The target is a PIN domain-containing protein from Alphaproteobacteria. The site is a largely helical surface, where a hydrophobic patch is bordered by charged side chains and loops.

Target sequence: MIGLDTNLLVRYILDDDPHWSPIVTRFLDDNLSPERPGYINPVTLAELVWVLRRQPGYDRARLADVIDGLLVSDSLILGEADAVARALSGFRAGTAGFADHLIAELNQAAGAVRTVTLDRAAAKNPPFVPLSQEA

The binder is an antibody Fv, starting from this sequence: VH: QVQLVQSGAEVKKPGASVKVSCKASGYIFNIFDIHWVRQAPGQGLEWMGRIITVSGDTKYAPRLQDRVTMTRDTSTSTVYMELSSLRSEDTAVYYCARGPVNESTRQYWGQGTTVTVSS VL: DVVMTQSPLSLPVTLGQPASISCKSSQSLVNSEGRTKLNWFQQRPGQSPRRLIYEASNRDSGVPDRFSGSGSGTDFTLKISRVEAEDVGVYYCMQTFDEVYTFGQGTRLEIK

Computed backbone of the complex, before any changes:
Amino acid sequence: MIGLDTNLLVRYILDDDPHWSPIVTRFLDDNLSPERPGYINPVTLAELVWVLRRQPGYDRARLADVIDGLLVSDSLILGEADAVARALSGFRAGTAGFADHLIAELNQAAGAVRTVTLDRAAAKNPPFVPLSQEA
Amino acid sequence: QVQLVQSGAEVKKPGASVKVSCKASGYIFNIFDIHWVRQAPGQGLEWMGRIITVSGDTKYAPRLQDRVTMTRDTSTSTVYMELSSLRSEDTAVYYCARGPVNESTRQYWGQGTTVTVSS
Amino acid sequence: DVVMTQSPLSLPVTLGQPASISCKSSQSLVNSEGRTKLNWFQQRPGQSPRRLIYEASNRDSGVPDRFSGSGSGTDFTLKISRVEAEDVGVYYCMQTFDEVYTFGQGTRLEIK
Repeated sequence: MIGLDTNLLVRYILDDDPHWSPIVTRFLDDNLSPERPGYINPVTLAELVWVLRRQPGYDRARLADVIDGLLVSDSLILGEADAVARALSGFRAGTAGFADHLIAELNQAAGAVRTVTLDRAAAKNPPFVPLSQEA
Repeated sequence: QVQLVQSGAEVKKPGASVKVSCKASGYIFNIFDIHWVRQAPGQGLEWMGRIITVSGDTKYAPRLQDRVTMTRDTSTSTVYMELSSLRSEDTAVYYCARGPVNESTRQYWGQGTTVTVSS
Repeated sequence: DVVMTQSPLSLPVTLGQPASISCKSSQSLVNSEGRTKLNWFQQRPGQSPRRLIYEASNRDSGVPDRFSGSGSGTDFTLKISRVEAEDVGVYYCMQTFDEVYTFGQGTRLEIK
């Protein structure tokens, strides 16, 4: 199993660097398989999505499809995959950013009954609650 | 490297159907969409539609919506375009391409598949 | 559908001279994020199309810097600063503003 960092995944997905993108693409094609998968932890995934959202053509729907494609790939393992899948579902259905949904789902997986936030957009989505009414 | 390899040339009679395949290799199939574009002899490019490979969701050009079907097989990394009720006007080269929807991502095109519809 | 109109449809050019191709859309191609959803493609004789420019002015990877795109809203221009023999082919603009994509009619560039 091979850990994958954010910069490598960015070059791979954008395929935008004439030097590094071909090298990364070949490396992943040669070395990843269902028997020897790449690993993407939740921190890396959140950072990847943050970088991609700044790129032309990466609206909410496109970001959701990329995350979905990573989750279902036989050659990849995503850390906390169940929490990631629930975060993706919330991201598609709501207005909050992916990282916000991921934070809430990881907190819930750890036993949190709610996630308190100052973010107005996040507060519209359960299990988020606004601080102003928490007392 | 990234390749899109299409099925071979086809000759069909009017009223028949054709199914063209596009096999992707060299990348993780489900994170990129596939589009289909055709070009009649001596004519310009016509966008036919696209398929979101992870979900199978499709969008088609309205002119073709009643006759075109795009599907994929994720286990073989292959996309299919089927065009039914063929007419002589459907004689064209049919191309698959990885993703003009993603403006910053590099595009790759298949080699094209010639479909000839003749009586 | 968004209608894309190119001019000229045929463009004979002397080798080494500049070339300019116009594309007009039936509506603005600027989306709610301020991005211009206009692309330029090149098709050399006997080859698959190749994207040259995305979002009106960004060159794709590996595209020579003699190619440039400009414009916004509904009026767009592709320029070749010095035409080379390898530039012979047909050039298309294409919009991705709408979910139904459309190409212009194409401009045939030839060396005279």

Binder residues carry HC or LC for the heavy or light chain and are numbered sequentially along each chain, not by an antibody scheme. Residues without a prefix belong to the target. However plausible they look, the structures and binding effects here are all predictions, and none has been measured.

At the start, CDR-H1 covers the hydrophobic patch, with HC Ile28, HC Ile31 and HC Phe32 spread over target Tyr12, Ile13, Gly69, Leu70 and Leu76. HC Val54 in CDR-H2 rests against Asp68 and Gly69. CDR-H3 reaches Leu14 and Asp15 in one loop and Pro56 and Tyr58 in another, while the light chain meets Pro56. Salt bridges join HC Asp33 to Arg62 and HC Arg98 to Asp15. Each variant is compared with the incumbent, the best design up to that point.

HC p.Arg106Pro, in CDR-H3, greatly reduces predicted binding. The arginine lies against Asp15 and shares a main-chain hydrogen bond with Leu14, whereas proline holds no lasting contact. HC Ser104 and HC Tyr108 also lose packing, and new contacts from HC Phe32 and LC Glu33 do not compensate. Proline lacks an amide hydrogen and restricts the backbone, so it probably disturbs the loop as well as removing a useful side chain. The starting design stays.

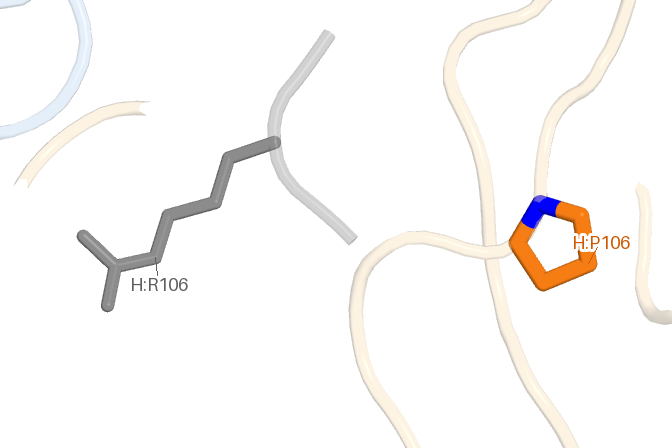
HC p.Arg106Pro with the old binder laid onto the new pose, the old side chain gray and the new one orange; target residues, blue in close-ups, are too distant to be drawn here. Dashes in these pictures mark polar contacts in a single prediction; some don't hold up in repeat predictions, and the text doesn't count them.

HC p.Thr105Ala, one position earlier, gives a better predicted binder and becomes the incumbent. The threonine touches Leu14 and hydrogen-bonds to Tyr58 and the backbone of Ile13, while alanine only grazes Leu14 and Asp15. The backbone hydrogen bonds from HC Ile31 to Arg62 and from HC Arg106 to Leu14 go too, so the contacts do not explain the gain. Perhaps a branched, polar side chain costs more to accommodate here than its hydrogen bonds repay.

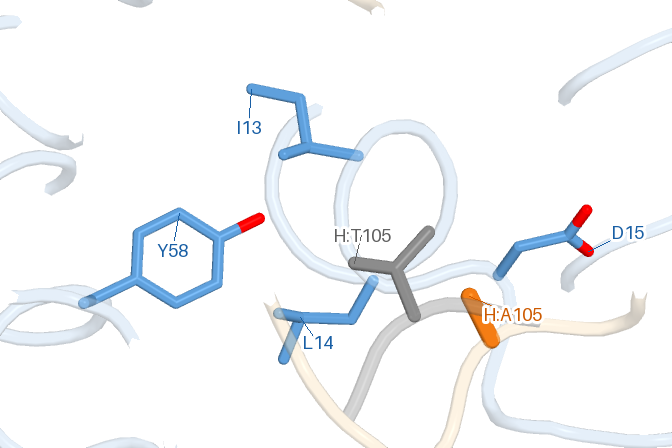
HC p.Thr105Ala with target Ile13, Leu14, Asp15 and Tyr58.

The CDR-H2 swap HC p.Val54Gly is disfavored by the calculation and is dropped. Valine covers the helix at Asp68 and Gly69, but glycine manages only a faint touch on Asp65. The pose shifts: HC Ile28 gives up Leu76 and its hydrogen bond to Tyr12 for contacts with Gly69 and Leu70, and HC Asn30 leaves Val72. The valine seems to help seat the antibody on this helix.

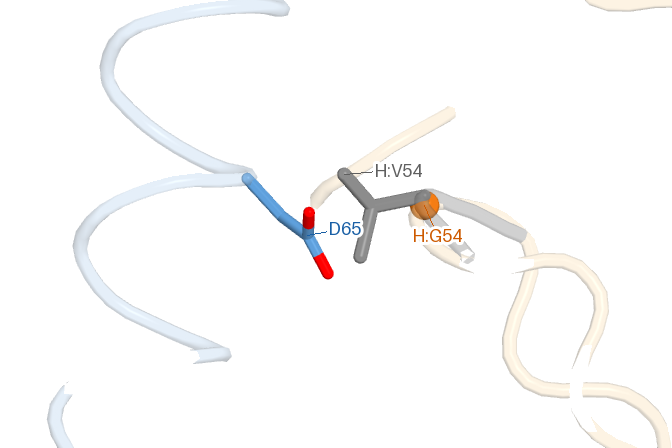
HC p.Val54Gly near target Asp65, with the old binder laid onto the new pose.

With LC p.Ser61Phe, in CDR-L2, predicted binding is essentially unchanged. Serine scarcely reaches Pro18, and the phenyl ring settles against it, while HC Asn102 loses its packing with Tyr58. Aromatic rings often pair well with proline, but this peripheral contact brings no evident net gain, and the serine stays.

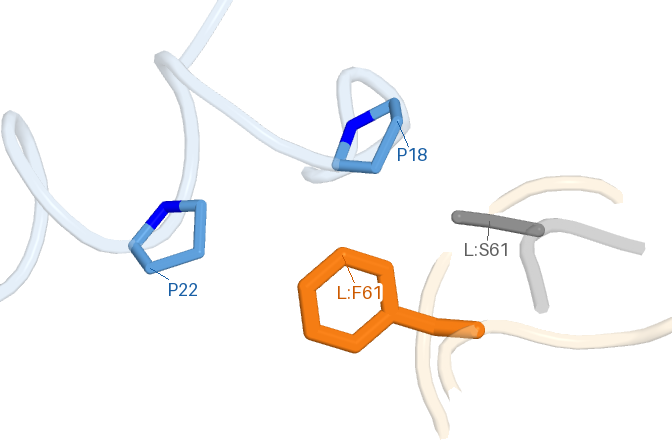
LC p.Ser61Phe with target Pro18 and Pro22.

HC p.Ile31Leu, in CDR-H1, improves predicted binding and is carried forward alongside HC Ala105. Both side chains sit against Tyr12, Gly69 and Leu70, so no new partner accounts for the difference. Leucine has the same size and much the same hydrophobicity but branches one carbon farther from the backbone, which may fit the space between these helices more comfortably.

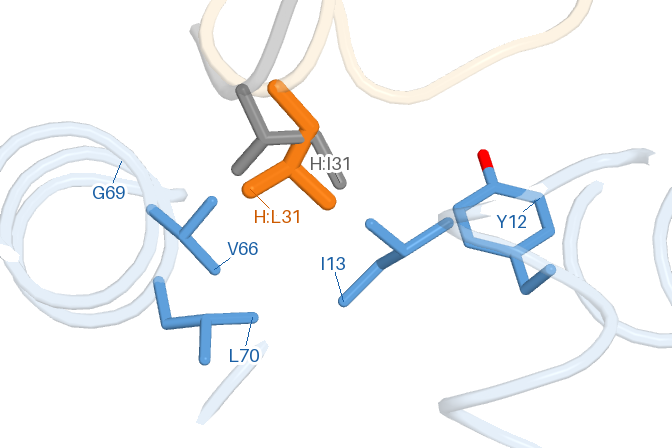
HC p.Ile31Leu among target Tyr12, Ile13, Val66, Gly69 and Leu70.

HC p.Gly26Ile, at the beginning of CDR-H1, makes a far poorer predicted binder and is not kept. Glycine skims Thr25 and Asp29, and isoleucine presses against Asp29. Meanwhile the contact with Ile13 passes from HC Phe32 to HC Leu31. A hydrophobic group is a poor neighbor for a carboxylate, and the loop may also need a backbone conformation that glycine adopts easily and a β-branched residue does not.

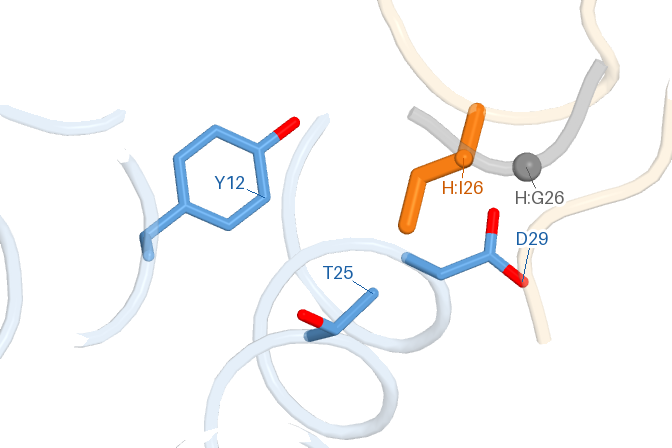
HC p.Gly26Ile with target Tyr12, Thr25 and Asp29.

The calculation is about neutral on HC p.Ile28Leu, in the same loop. Leucine reproduces the isoleucine's contacts with Tyr12 and Leu76, and the backbone hydrogen bond to Tyr12 survives. Unlike HC position 31, this spot appears indifferent to where the side chain branches. The incumbent keeps its isoleucine.

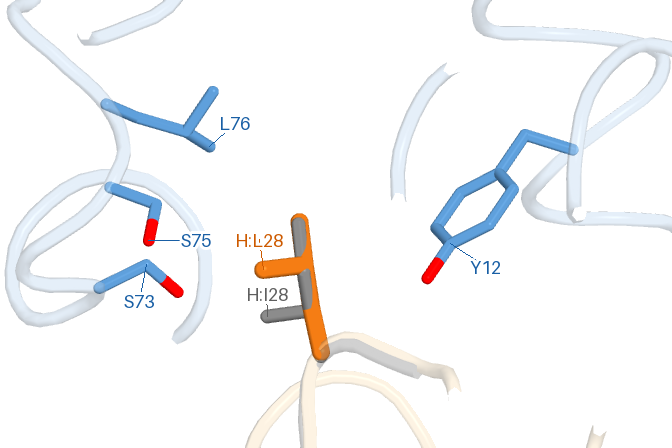
HC p.Ile28Leu with target Tyr12, Ser73, Ser75 and Leu76.

HC p.Asn30Thr, also in CDR-H1, is favored by the calculation, and this variant takes over as the incumbent. Asparagine simply leans on Val72. Threonine keeps that contact, fits against Gly69 and forms a hydrogen bond to its backbone. A glycine leaves the main chain of a helix unusually accessible, and a short side chain carrying both a hydroxyl and a methyl group seems well suited to such an opening beside a valine.

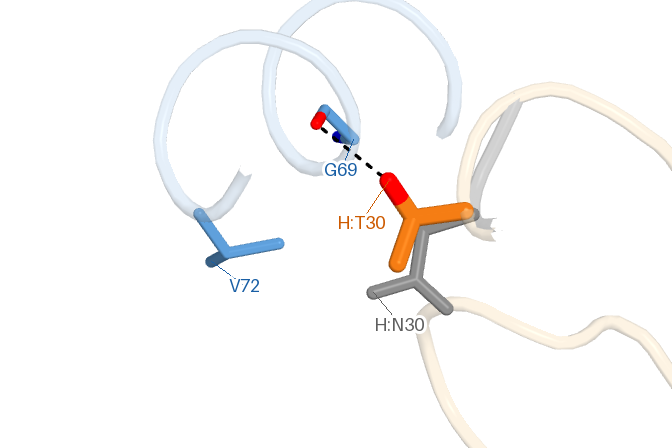
HC p.Asn30Thr with target Gly69 and Val72.

HC p.Gly99Met, near the base of CDR-H3, leaves predicted binding about where it was. Neither residue engages the target consistently, although HC Arg106 loses its packing against Asp15. The added bulk appears to be tolerated without being useful, so the glycine remains.

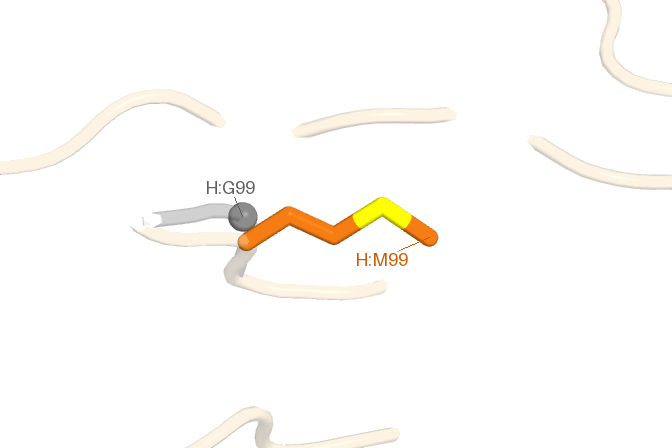
HC p.Gly99Met, with no target residue close enough to be drawn.

LC p.Asp98Thr, in CDR-L3, yields much the same predicted binder as the incumbent and is not adopted. The position has no stable contact with the target before or after the swap, which probably explains why removing its negative charge matters so little.

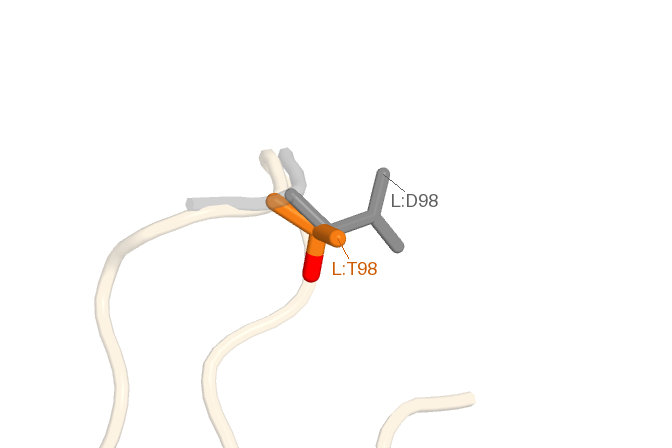
LC p.Asp98Thr, with no target residue near enough to appear.

With LC p.Glu33Leu, in CDR-L1, predicted binding is reduced. Glutamate brushes Pro56 and Gly57, and leucine makes no persistent contact. So small a loss hardly explains the result, though a charged side chain may suit this solvent-facing edge better than a hydrophobic one. The glutamate is retained.

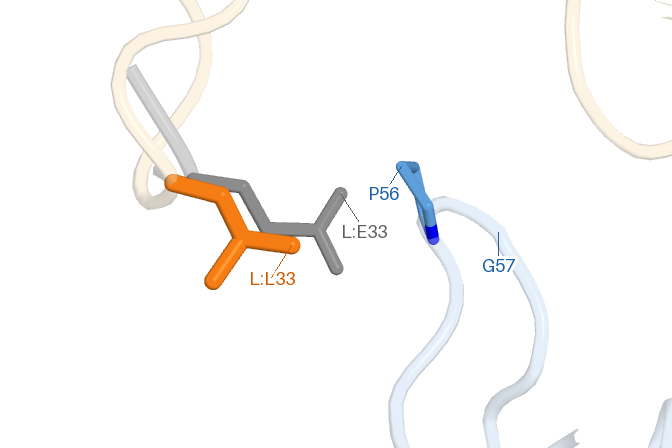
LC p.Glu33Leu with target Pro56 and Gly57.

HC p.Arg106Pro, now made in the current incumbent, is again disfavored, though less heavily than in the starting design. Here the arginine lies against Asp15 and Pro22 and holds Asp15 through both a salt bridge and a main-chain hydrogen bond. Proline keeps none of this. HC Ala105 loses its packing with Asp15 and HC Tyr108 its hydrogen bond there, and scattered gains elsewhere do not make up the deficit. A loss in both backgrounds suggests that proline is a poor match for the way this loop approaches Asp15, and the arginine stays.

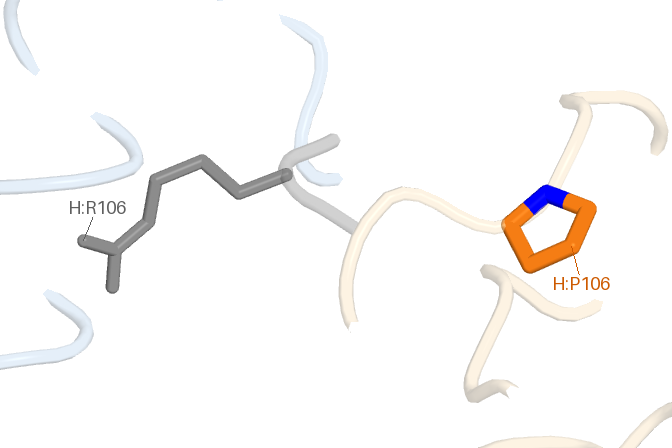
HC p.Arg106Pro in this background, with the old binder laid onto the new pose and no target residue close enough to be drawn.

HC p.Leu31Gln sharply reduces predicted binding and is discarded. Glutamine finds a hydrogen bond to the backbone of Val66 but forfeits the leucine's contacts with Tyr12, Gly69 and Leu70. Farther off, HC Tyr108 loses its hydrogen bond to Asp15. The new bond probably cannot pay for burying an amide in a hydrophobic patch. Taken with the isoleucine comparison, this suggests that the position needs nonpolar character first and a suitable shape second.

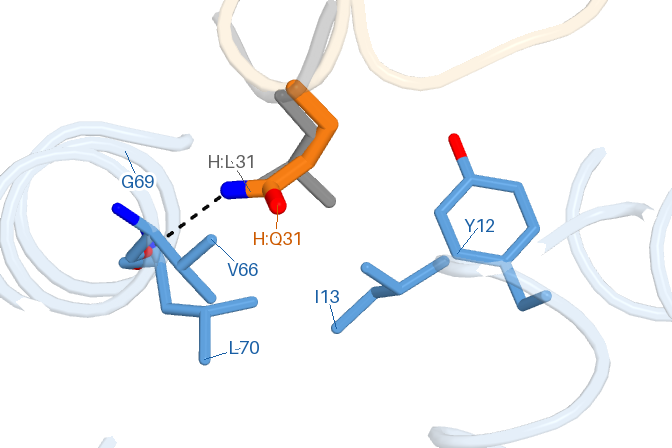
HC p.Leu31Gln among target Tyr12, Ile13, Val66, Gly69 and Leu70.

Next door, HC p.Phe32Leu produces a much poorer predicted binder. The phenyl ring spans Tyr12 and Ile13, and leucine holds on to neither. CDR-H3 loosens too, losing the contact of HC Val101 with Gly57, that of HC Ala105 with Asp15, and the main-chain bond between HC Arg106 and Asp15. Hydrophobicity alone is apparently insufficient, and the ring's reach and flat face may both cover the patch and brace the adjacent loop. The phenylalanine stays.

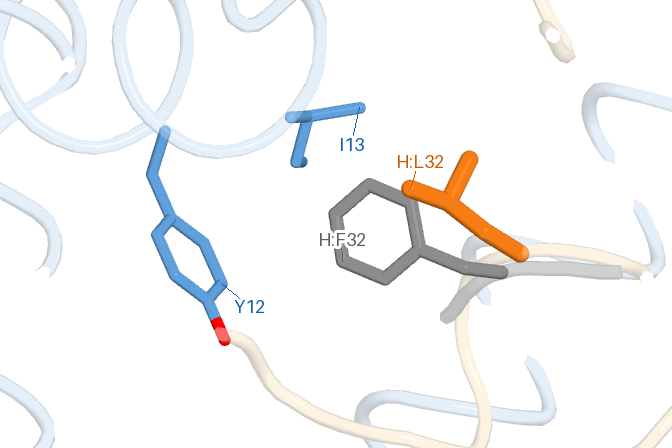
HC p.Phe32Leu with target Tyr12 and Ile13.

For HC p.Val101Ile, in CDR-H3, predicted binding is roughly unchanged. Valine nestles against Gly57, Tyr58 and Arg62, while isoleucine, despite being larger, has no sustained contact. LC Glu33 gains a contact with Pro56 and a hydrogen bond to the backbone of Gly57, which may offset the loss. The incumbent stands.

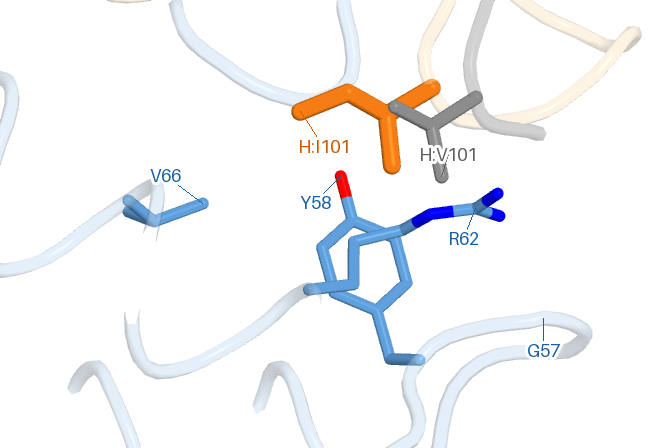
HC p.Val101Ile with target Gly57, Tyr58, Arg62 and Val66.

The best design overall combines HC p.Thr105Ala, HC p.Ile31Leu and HC p.Asn30Thr with the original light chain. It is a far better predicted binder than the start, and its interface is modelled with confidence.

Its sequence is: VH: QVQLVQSGAEVKKPGASVKVSCKASGYIFTLFDIHWVRQAPGQGLEWMGRIITVSGDTKYAPRLQDRVTMTRDTSTSTVYMELSSLRSEDTAVYYCARGPVNESARQYWGQGTTVTVSS VL: DVVMTQSPLSLPVTLGQPASISCKSSQSLVNSEGRTKLNWFQQRPGQSPRRLIYEASNRDSGVPDRFSGSGSGTDFTLKISRVEAEDVGVYYCMQTFDEVYTFGQGTRLEIK

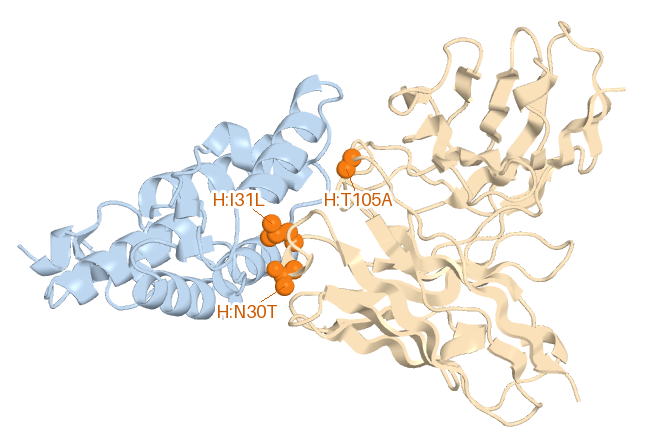
The whole final complex, with the target pale blue, the binder pale orange and the side chains that differ from the start as orange spheres.

Against this target, the predictions chiefly favor a close fit between CDR-H1 and the hydrophobic patch around Tyr12, Ile13, Gly69 and Leu70. That means leucine at HC 31, an aromatic ring at HC 32, either isoleucine or leucine at HC 28, and threonine at HC 30 to reach the backbone of Gly69. A small hydrophobic side chain at HC 54 appears to steady the pose. Around this core, the favored design pairs HC Asp33 with Arg62 and surrounds Asp15 with HC Arg98, HC Arg106 and HC Tyr108, although of these only HC Arg106 is tested by a swap. At HC 105, compact alanine is preferred to threonine.

The predictions disfavor polar glutamine at HC 31, trimming the side chain at HC 32 or HC 54, bulky isoleucine in place of HC Gly26, proline at HC 106, and leucine in place of LC Glu33. The swaps tried at HC 99, HC 101, LC 61 and LC 98 make little difference, and the predicted gains all come from modest changes in side-chain shape and polarity where the heavy chain already meets the target.